Student: The target is a protein adenylyltransferase: MITLEDARRVIREHFDELRKLYGVKDIEIFGSYARNEQRTDSDLDLLVEFEQPVGLLTISMLQVHLSELLGVEVDVVPKNSLRKELWDEVSREAVKV

The starting nanobody, numbered sequentially, is: QVQLQESGGGLVQAGGSLRVSCAASGRTSGIPVTAWFRQAPGKEREFLAAMTKLGYTAYGDSVRGRFTISRDYAKNSVDLQLDGLRPEDTAVYYCAAESRVIVGGVLVVAYYWGQGTQVTVSS

A model of the two together, with the target as the first chain:
């Protein structure tokens, strides 16, 4: 099980690669990891902004890539896809990578 | 504006191997992801493997360790090597690409699919 800070460090170390491969502009962590409530089987929830429009194949590849780098299941939510019912809650807890 | 053509399907005995190829033509620069899917009769289309433009790969759970996606620079294709084939691998194998196109001055995501190539595995 990794910590919030472990996740931030690893993602930062690979950020240039993620930008080149997937067009990632910004990544924030939210959910249980951001609250320090994660369990061994918790997904790492990421809010991701992209430089240009991306589709499901690109998003899926990013999830796999990050899951392999981090050794945990990663769930990528594109920032423009976040349901508005969740905007305030997610924005308050989200942690910049 | 992108055309995908699969080739390399055929009939093979169980335990055998095939290589299927996906050639892209048209406006192919900037395709971020190319993927292989399959669909058996009466079943949903199943993800098999994908490759990014710079070579990062991912595999579906059912085929991990048996199928290998690669780029063939001589043929300018994205290939899927199918090893250890079983009768349940019998399906039409489809190549797909995610790309971006301009429609009415707006950049949008577009998906392109080939017509598919039949793979039949006999017992």

Tutor: All structures and binding effects here come from computation, not measurement.

Student: The first trial combines p.Ala35Pro, p.Tyr56Val and p.Ala58Ile. The nanobody's Ala35 touches target Leu57, and its Ala58 touches target Met61 and Val64. Its Tyr56 lies against target Met61 and His65 and hydrogen-bonds to Glu68. Is binding better or worse?

Tutor: Far worse, by prediction, with no reliable binding pose. Proline may distort the strand and valine cannot keep the hydrogen bond, but no single mutation can be blamed.

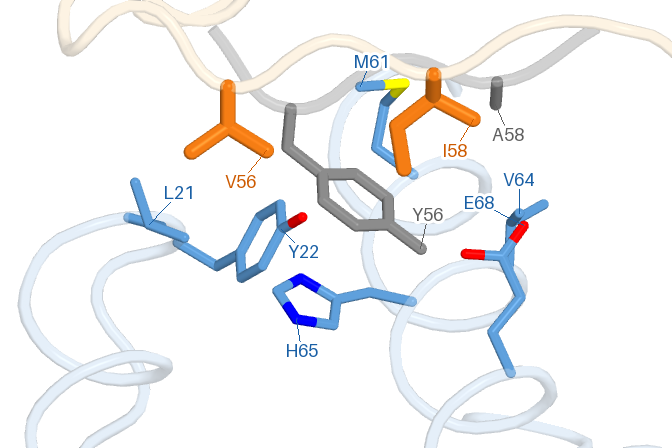
p.Tyr56Val and p.Ala58Ile near target Met61, Val64, His65 and Glu68, with old side chains gray, new ones orange and target residues blue. Each close-up shows one of several predicted models, with close polar atoms joined by dashes; the discussion ignores those that don't recur across predictions.

Student: In CDR2, Ala50 touches target Met61. Would p.Ala50Asp improve our hit?

Tutor: No, it is a large predicted setback, and no clear pose emerges. Burying a charge beside greasy methionine is probably costly.

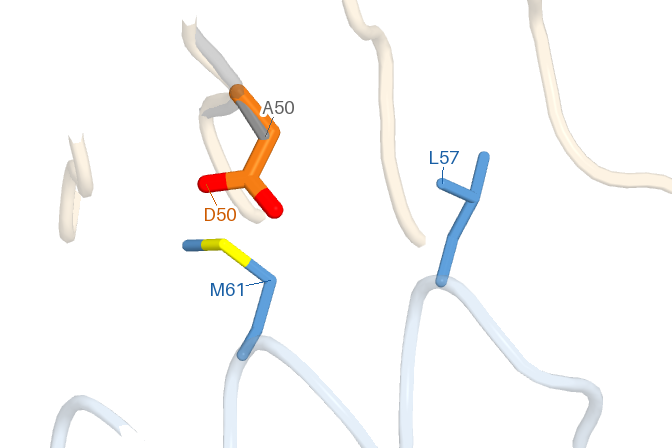
p.Ala50Asp, overlaid on the baseline pose, near target Leu57 and Met61.

Student: What is the net effect of p.Tyr56Arg alone, replacing the ring that meets target Met61, His65 and Glu68?

Tutor: A predicted gain, making this the baseline. Arginine touches target Leu21 and His65, hydrogen-bonds to His65 and forms a salt bridge with Glu68. Pairing opposite charges likely helps.

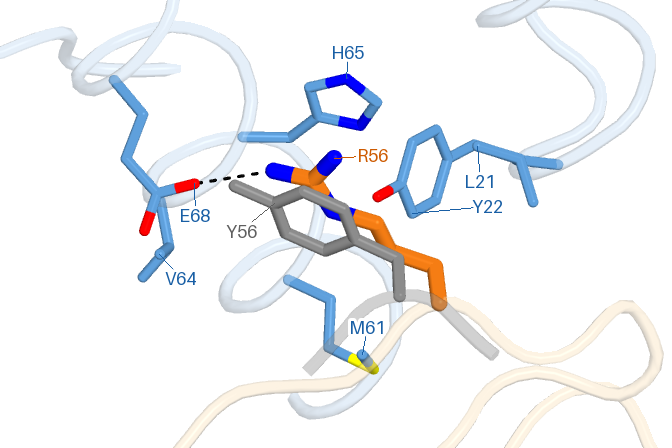
p.Tyr56Arg near target Leu21, His65 and Glu68.

Student: In CDR3, Val109 rests on target Pro53, Val54 and Gly55. Does p.Val109Tyr enhance binding?

Tutor: No, predicted binding is greatly diminished, with no dependable pose. The ring may be too large to sit so near the target's loop.

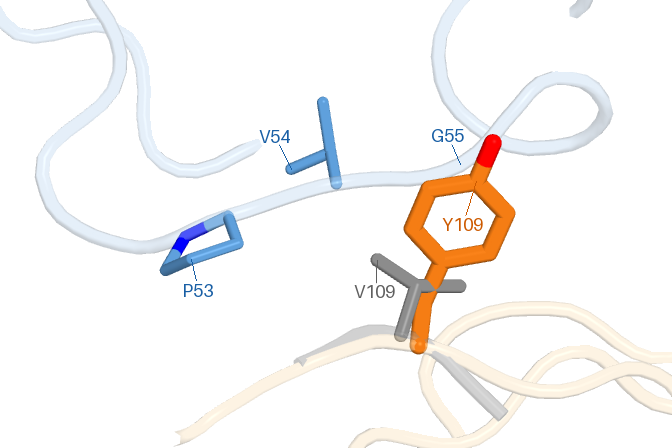
p.Val109Tyr near target Pro53, Val54 and Gly55.

Student: Also in CDR3, Glu98 hydrogen-bonds to the target backbone from Gly55 to Thr58, and to the Thr58 side chain. Arg100 hydrogen-bonds to target Gln52 and Pro53, and Leu107 touches both. Would you expect p.Glu98His, p.Arg100Leu and p.Leu107Phe together to help?

Tutor: No, they should badly hinder engagement, and the pose becomes uncertain. Losing that hydrogen-bond network is a plausible cause, though the mutations cannot be separated.

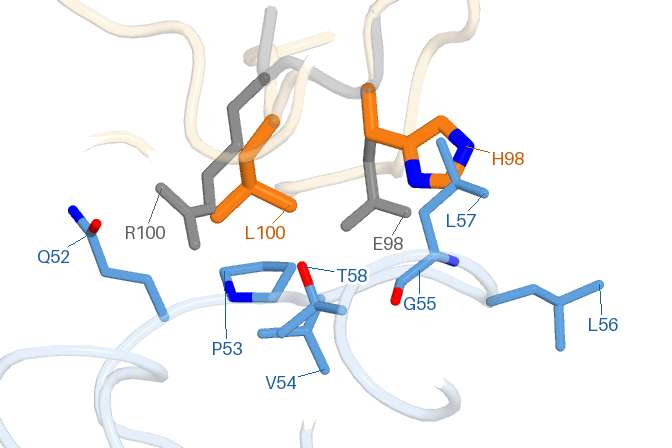
p.Glu98His and p.Arg100Leu, overlaid on the baseline pose, near target Gln52 through Thr58.

Student: Ala35, in CDR1, touches target Leu57. Tell me whether p.Ala35Phe binds better or worse than the baseline.

Tutor: Much worse in the prediction, with no convincing pose. The ring probably occupies space that the target's leucine needs.

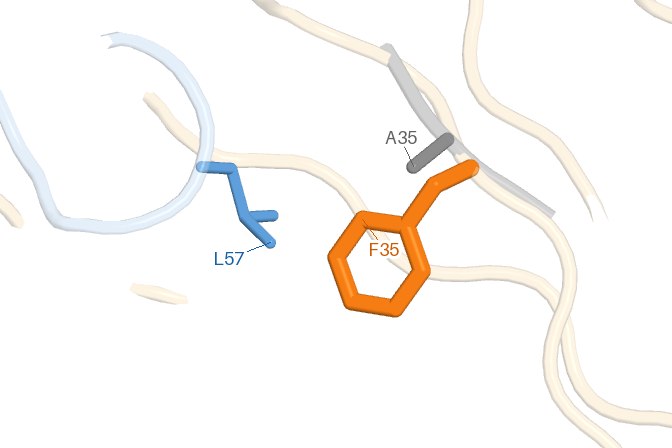
p.Ala35Phe beside target Leu57.

Student: Leu54, in CDR2, touches target Leu21. Would swapping in p.Leu54Asn be an improvement?

Tutor: Yes, a predicted improvement, and it is carried forward. Asparagine still touches Leu21, and the nanobody's Thr52 regains a contact with target Tyr22. A compact polar residue may suit this spot, although the contacts say little about why.

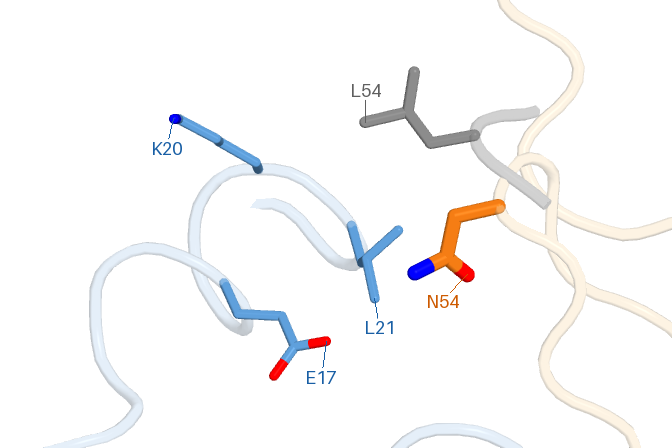
p.Leu54Asn near target Glu17, Lys20 and Leu21.

Student: What is the net effect of p.Val109Ile, where valine meets target Pro53, Val54 and Gly55?

Tutor: A large predicted loss. Isoleucine keeps those contacts, but others disappear: nanobody Thr52 with target Tyr22, nanobody Arg100's packing on target Pro53, and nanobody Leu107 with target Gln52. The extra carbon may shift its neighbours in this background, which hardly explains so large a drop.

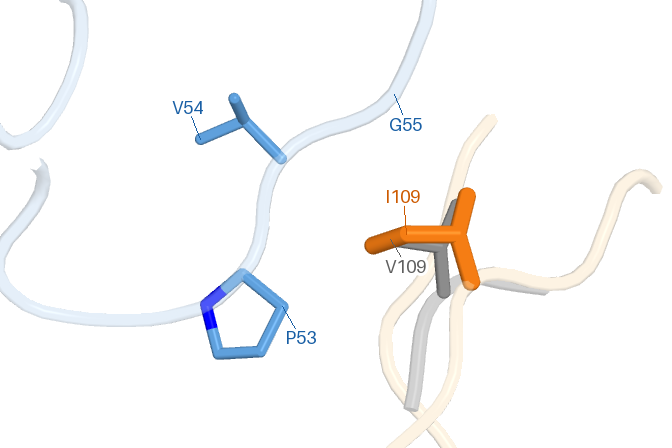
p.Val109Ile near target Pro53, Val54 and Gly55.

Student: Arg100 lies against target Gln52 and Pro53, hydrogen-bonding to both. Is binding enhanced by p.Arg100His?

Tutor: No, it is predicted to diminish. Histidine keeps only the bond to the Pro53 backbone, and nanobody Leu107 loses touch with that proline. The shorter side chain seems unable to make all of arginine's bonds.

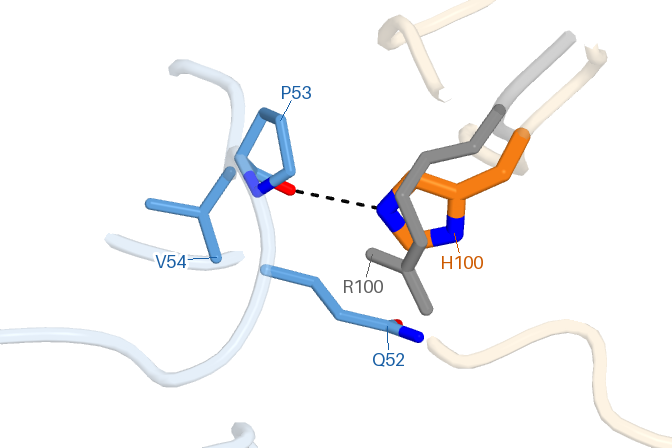
p.Arg100His near target Gln52, Pro53 and Val54.

Student: The nanobody's Lys53 grazes target Lys20, its Asn54 touches target Leu21, and its Val109 rests on target Pro53 through Gly55. Should p.Lys53Ser, p.Asn54Tyr and p.Val109Ile together help?

Tutor: No, they are expected to hinder engagement. Serine makes no lasting contact, tyrosine touches target Lys20 and Leu21, and isoleucine keeps valine's partners. Packing on target Leu57, Tyr22 and Pro53 thins elsewhere, but the responsibility cannot be divided.

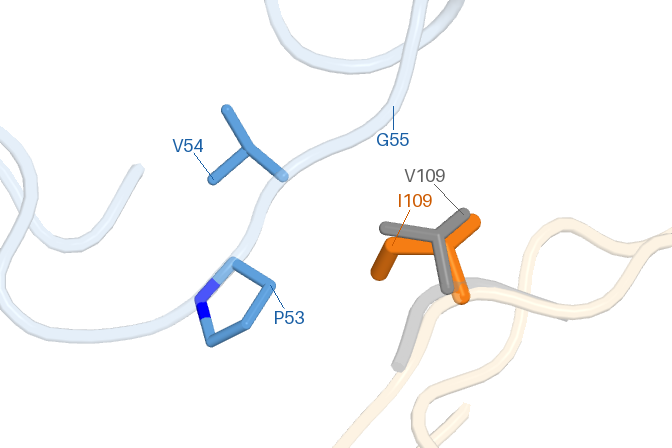
p.Val109Ile, one of this trial's mutations, near target Pro53, Val54 and Gly55.

Student: Does p.Asn54Trp alone, beside target Leu21, leave binding better or worse?

Tutor: Worse, as modelled. Tryptophan reaches target Lys20 as well as Leu21, but nanobody Thr52 loses target Tyr22. Like tyrosine, it adds contact without evident benefit, perhaps because its bulk displaces CDR2.

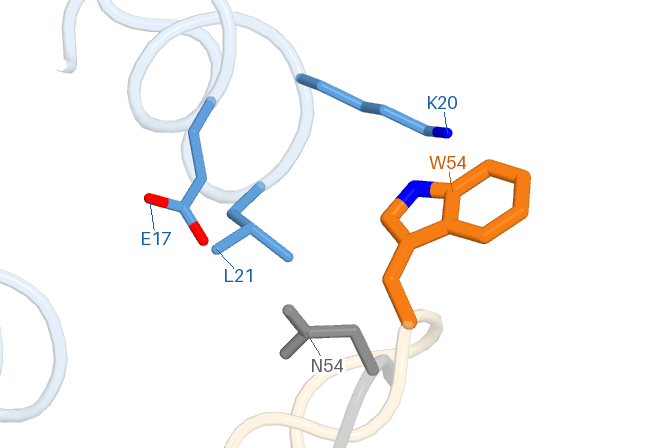
p.Asn54Trp near target Glu17, Lys20 and Leu21.

Student: Pro32, in CDR1, only brushes target Leu21 and Thr58. Would p.Pro32Leu improve our hit?

Tutor: Yes, it is a computed improvement and becomes the baseline. Leucine reaches target Val54, a hydrophobic pairing that may outweigh the contacts lost between nanobody Ala35, Thr52 and Ala58 and target Leu57, Tyr22 and Val64, respectively.

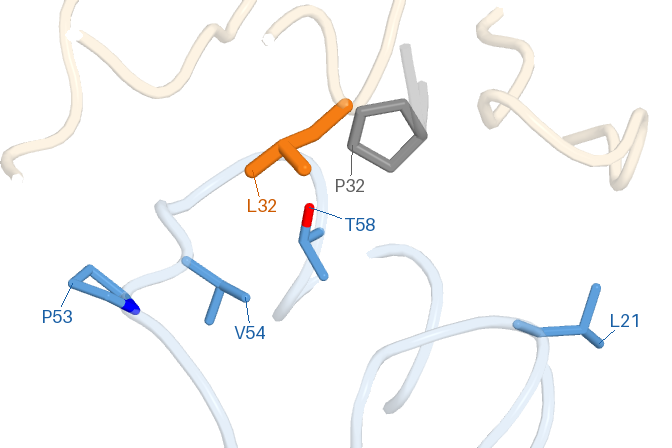
p.Pro32Leu near target Leu21, Pro53, Val54 and Thr58.

Student: Arg100 still hydrogen-bonds to target Gln52 and Pro53. What is the net effect of p.Arg100His on this baseline?

Tutor: Essentially none is predicted, so arginine stays. Histidine touches Gln52 and bonds to the Pro53 backbone. Nanobody Ala35 regains target Leu57, while nanobody Leu32 and Leu107 lose their packing. The cost of this mutation apparently depends on its surroundings.

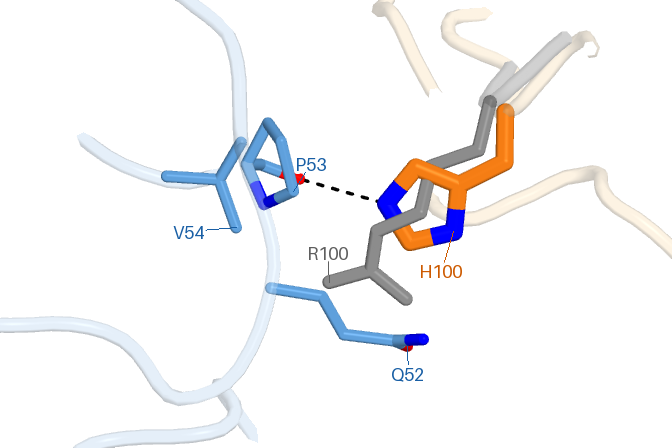
p.Arg100His in the Leu32 design, near target Gln52, Pro53 and Val54.

Student: Does p.Arg100Tyr, replacing those same arginine contacts, enhance binding?

Tutor: No, modelled binding is diminished. Tyrosine makes the contacts histidine did, but nanobody Leu32 loses target Val54, nanobody Val33 loses target Thr58, and nanobody Glu98 loses its bond to target Gly55. The larger ring may unsettle its neighbours.

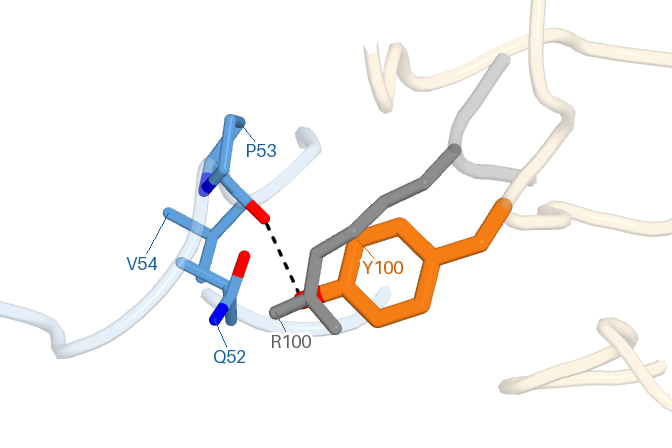
p.Arg100Tyr near target Gln52, Pro53 and Val54.

Student: Glu98 bonds to the target backbone from Gly55 to Thr58. Would you expect p.Glu98Tyr to help?

Tutor: No, it should severely hinder engagement, leaving no trustworthy pose. The carboxylate probably caps the start of a target helix, where backbone NH groups need partners. Neither tyrosine nor the earlier histidine would do that well.

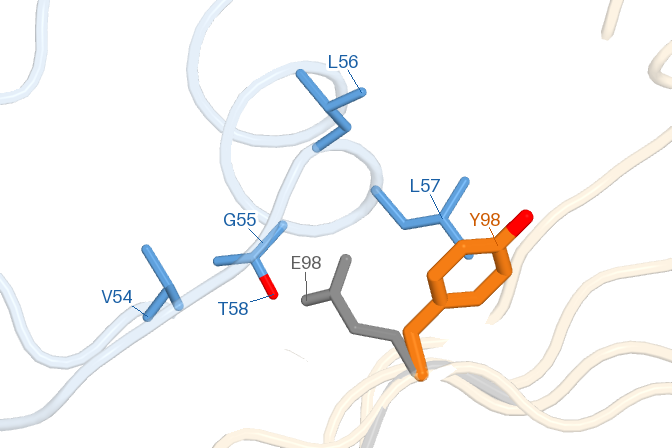
p.Glu98Tyr, overlaid on the baseline pose, near target Val54 through Thr58.

Student: Ala58, in CDR2, now touches only target Met61. Is p.Ala58Phe better or worse?

Tutor: Predicted to be worse. The ring adds target Val64, but nanobody Val33 loses target Thr58 and nanobody Tyr111 stops packing on target Leu57. Bulk here may lever the surfaces apart.

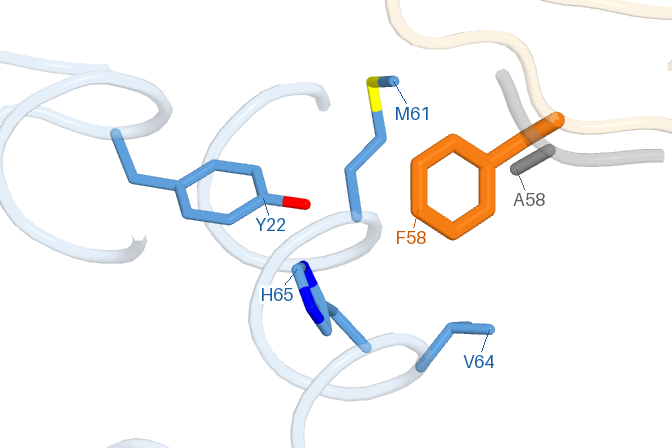
p.Ala58Phe near target Tyr22, Met61, Val64 and His65.

Student: The nanobody's Thr52 and Ala58 touch target Met61, and its Val109 touches target Pro53 and Val54. Would combining p.Thr52Asn, p.Ala58Ser and p.Val109Ile improve on the baseline?

Tutor: Yes, this is a predicted improvement, and all three are kept. Asparagine and serine retain Met61, and asparagine adds a hydrogen bond to the target's Leu21 backbone. Isoleucine also reaches target Gly55, and nanobody Arg56 picks up Met61. The new bond may help, but no mutation earns individual credit, especially as isoleucine alone fared badly earlier.

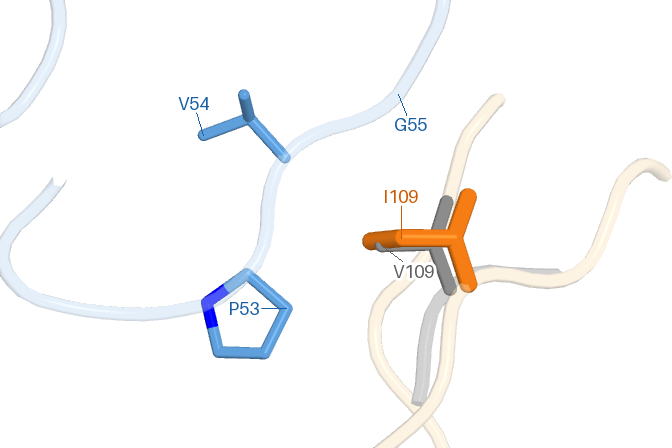
p.Val109Ile in the Asn52 and Ser58 design, near target Pro53, Val54 and Gly55.

Student: Ser58 sits against target Met61. What is the net effect of p.Ser58Tyr?

Tutor: A predicted loss. Tyrosine trades Met61 for target Val64. As with phenylalanine, a ring seems too large here.

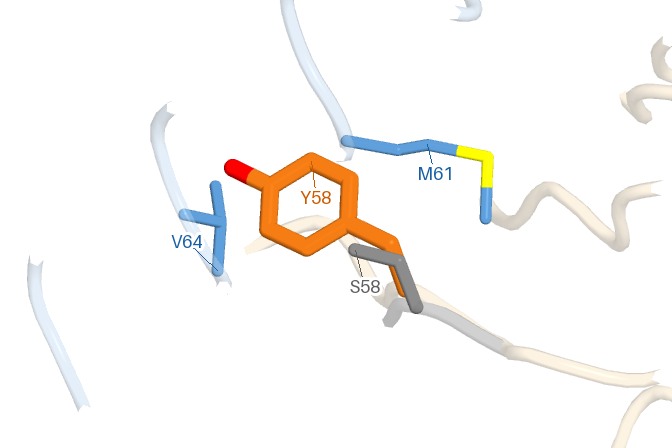
p.Ser58Tyr near target Met61 and Val64.

Student: Which design is best overall?

Tutor: The one carrying p.Pro32Leu, p.Thr52Asn, p.Leu54Asn, p.Tyr56Arg, p.Ala58Ser and p.Val109Ile. It is predicted to bind far better than the start, with a confidently modelled interface: QVQLQESGGGLVQAGGSLRVSCAASGRTSGILVTAWFRQAPGKEREFLAAMNKNGRTSYGDSVRGRFTISRDYAKNSVDLQLDGLRPEDTAVYYCAAESRVIVGGVLVIAYYWGQGTQVTVSS

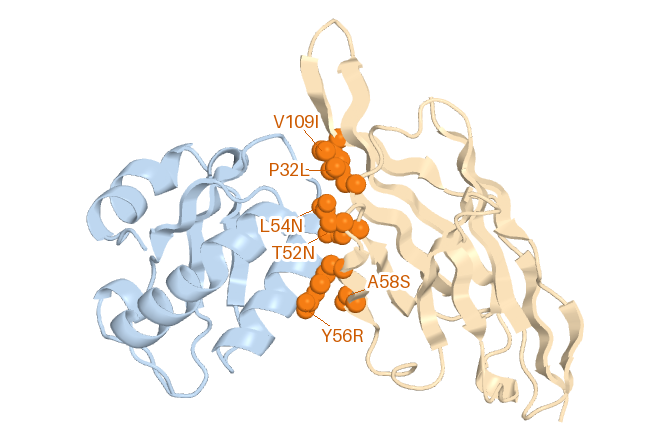
The final complex, with the target pale blue, the nanobody pale orange and mutated side chains as orange spheres.

Student: What does this target want from a binder?

Tutor: The predictions favor polar anchors around a closely fitted hydrophobic patch. On the nanobody, they favor Glu98 for the target backbone at Gly55 to Thr58, and Arg56 for target Glu68. Arg100 suits target Gln52 and Pro53, though histidine matches it in one background.

Aliphatic side chains at nanobody positions 32, 33, 107 and 109 cover the target's Pro53 to Gly55 loop, Leu57 and Met61, with the choice of valine or isoleucine at 109 depending on context. Near target Leu21, the predictions favor asparagine at nanobody position 54 and, less certainly, 52.

They also favor keeping nanobody positions 35, 50 and 58 small, avoiding a negative charge at 50, and avoiding large rings at 35, 54, 58, 98, 100 and 109, even where a ring reaches more of the target.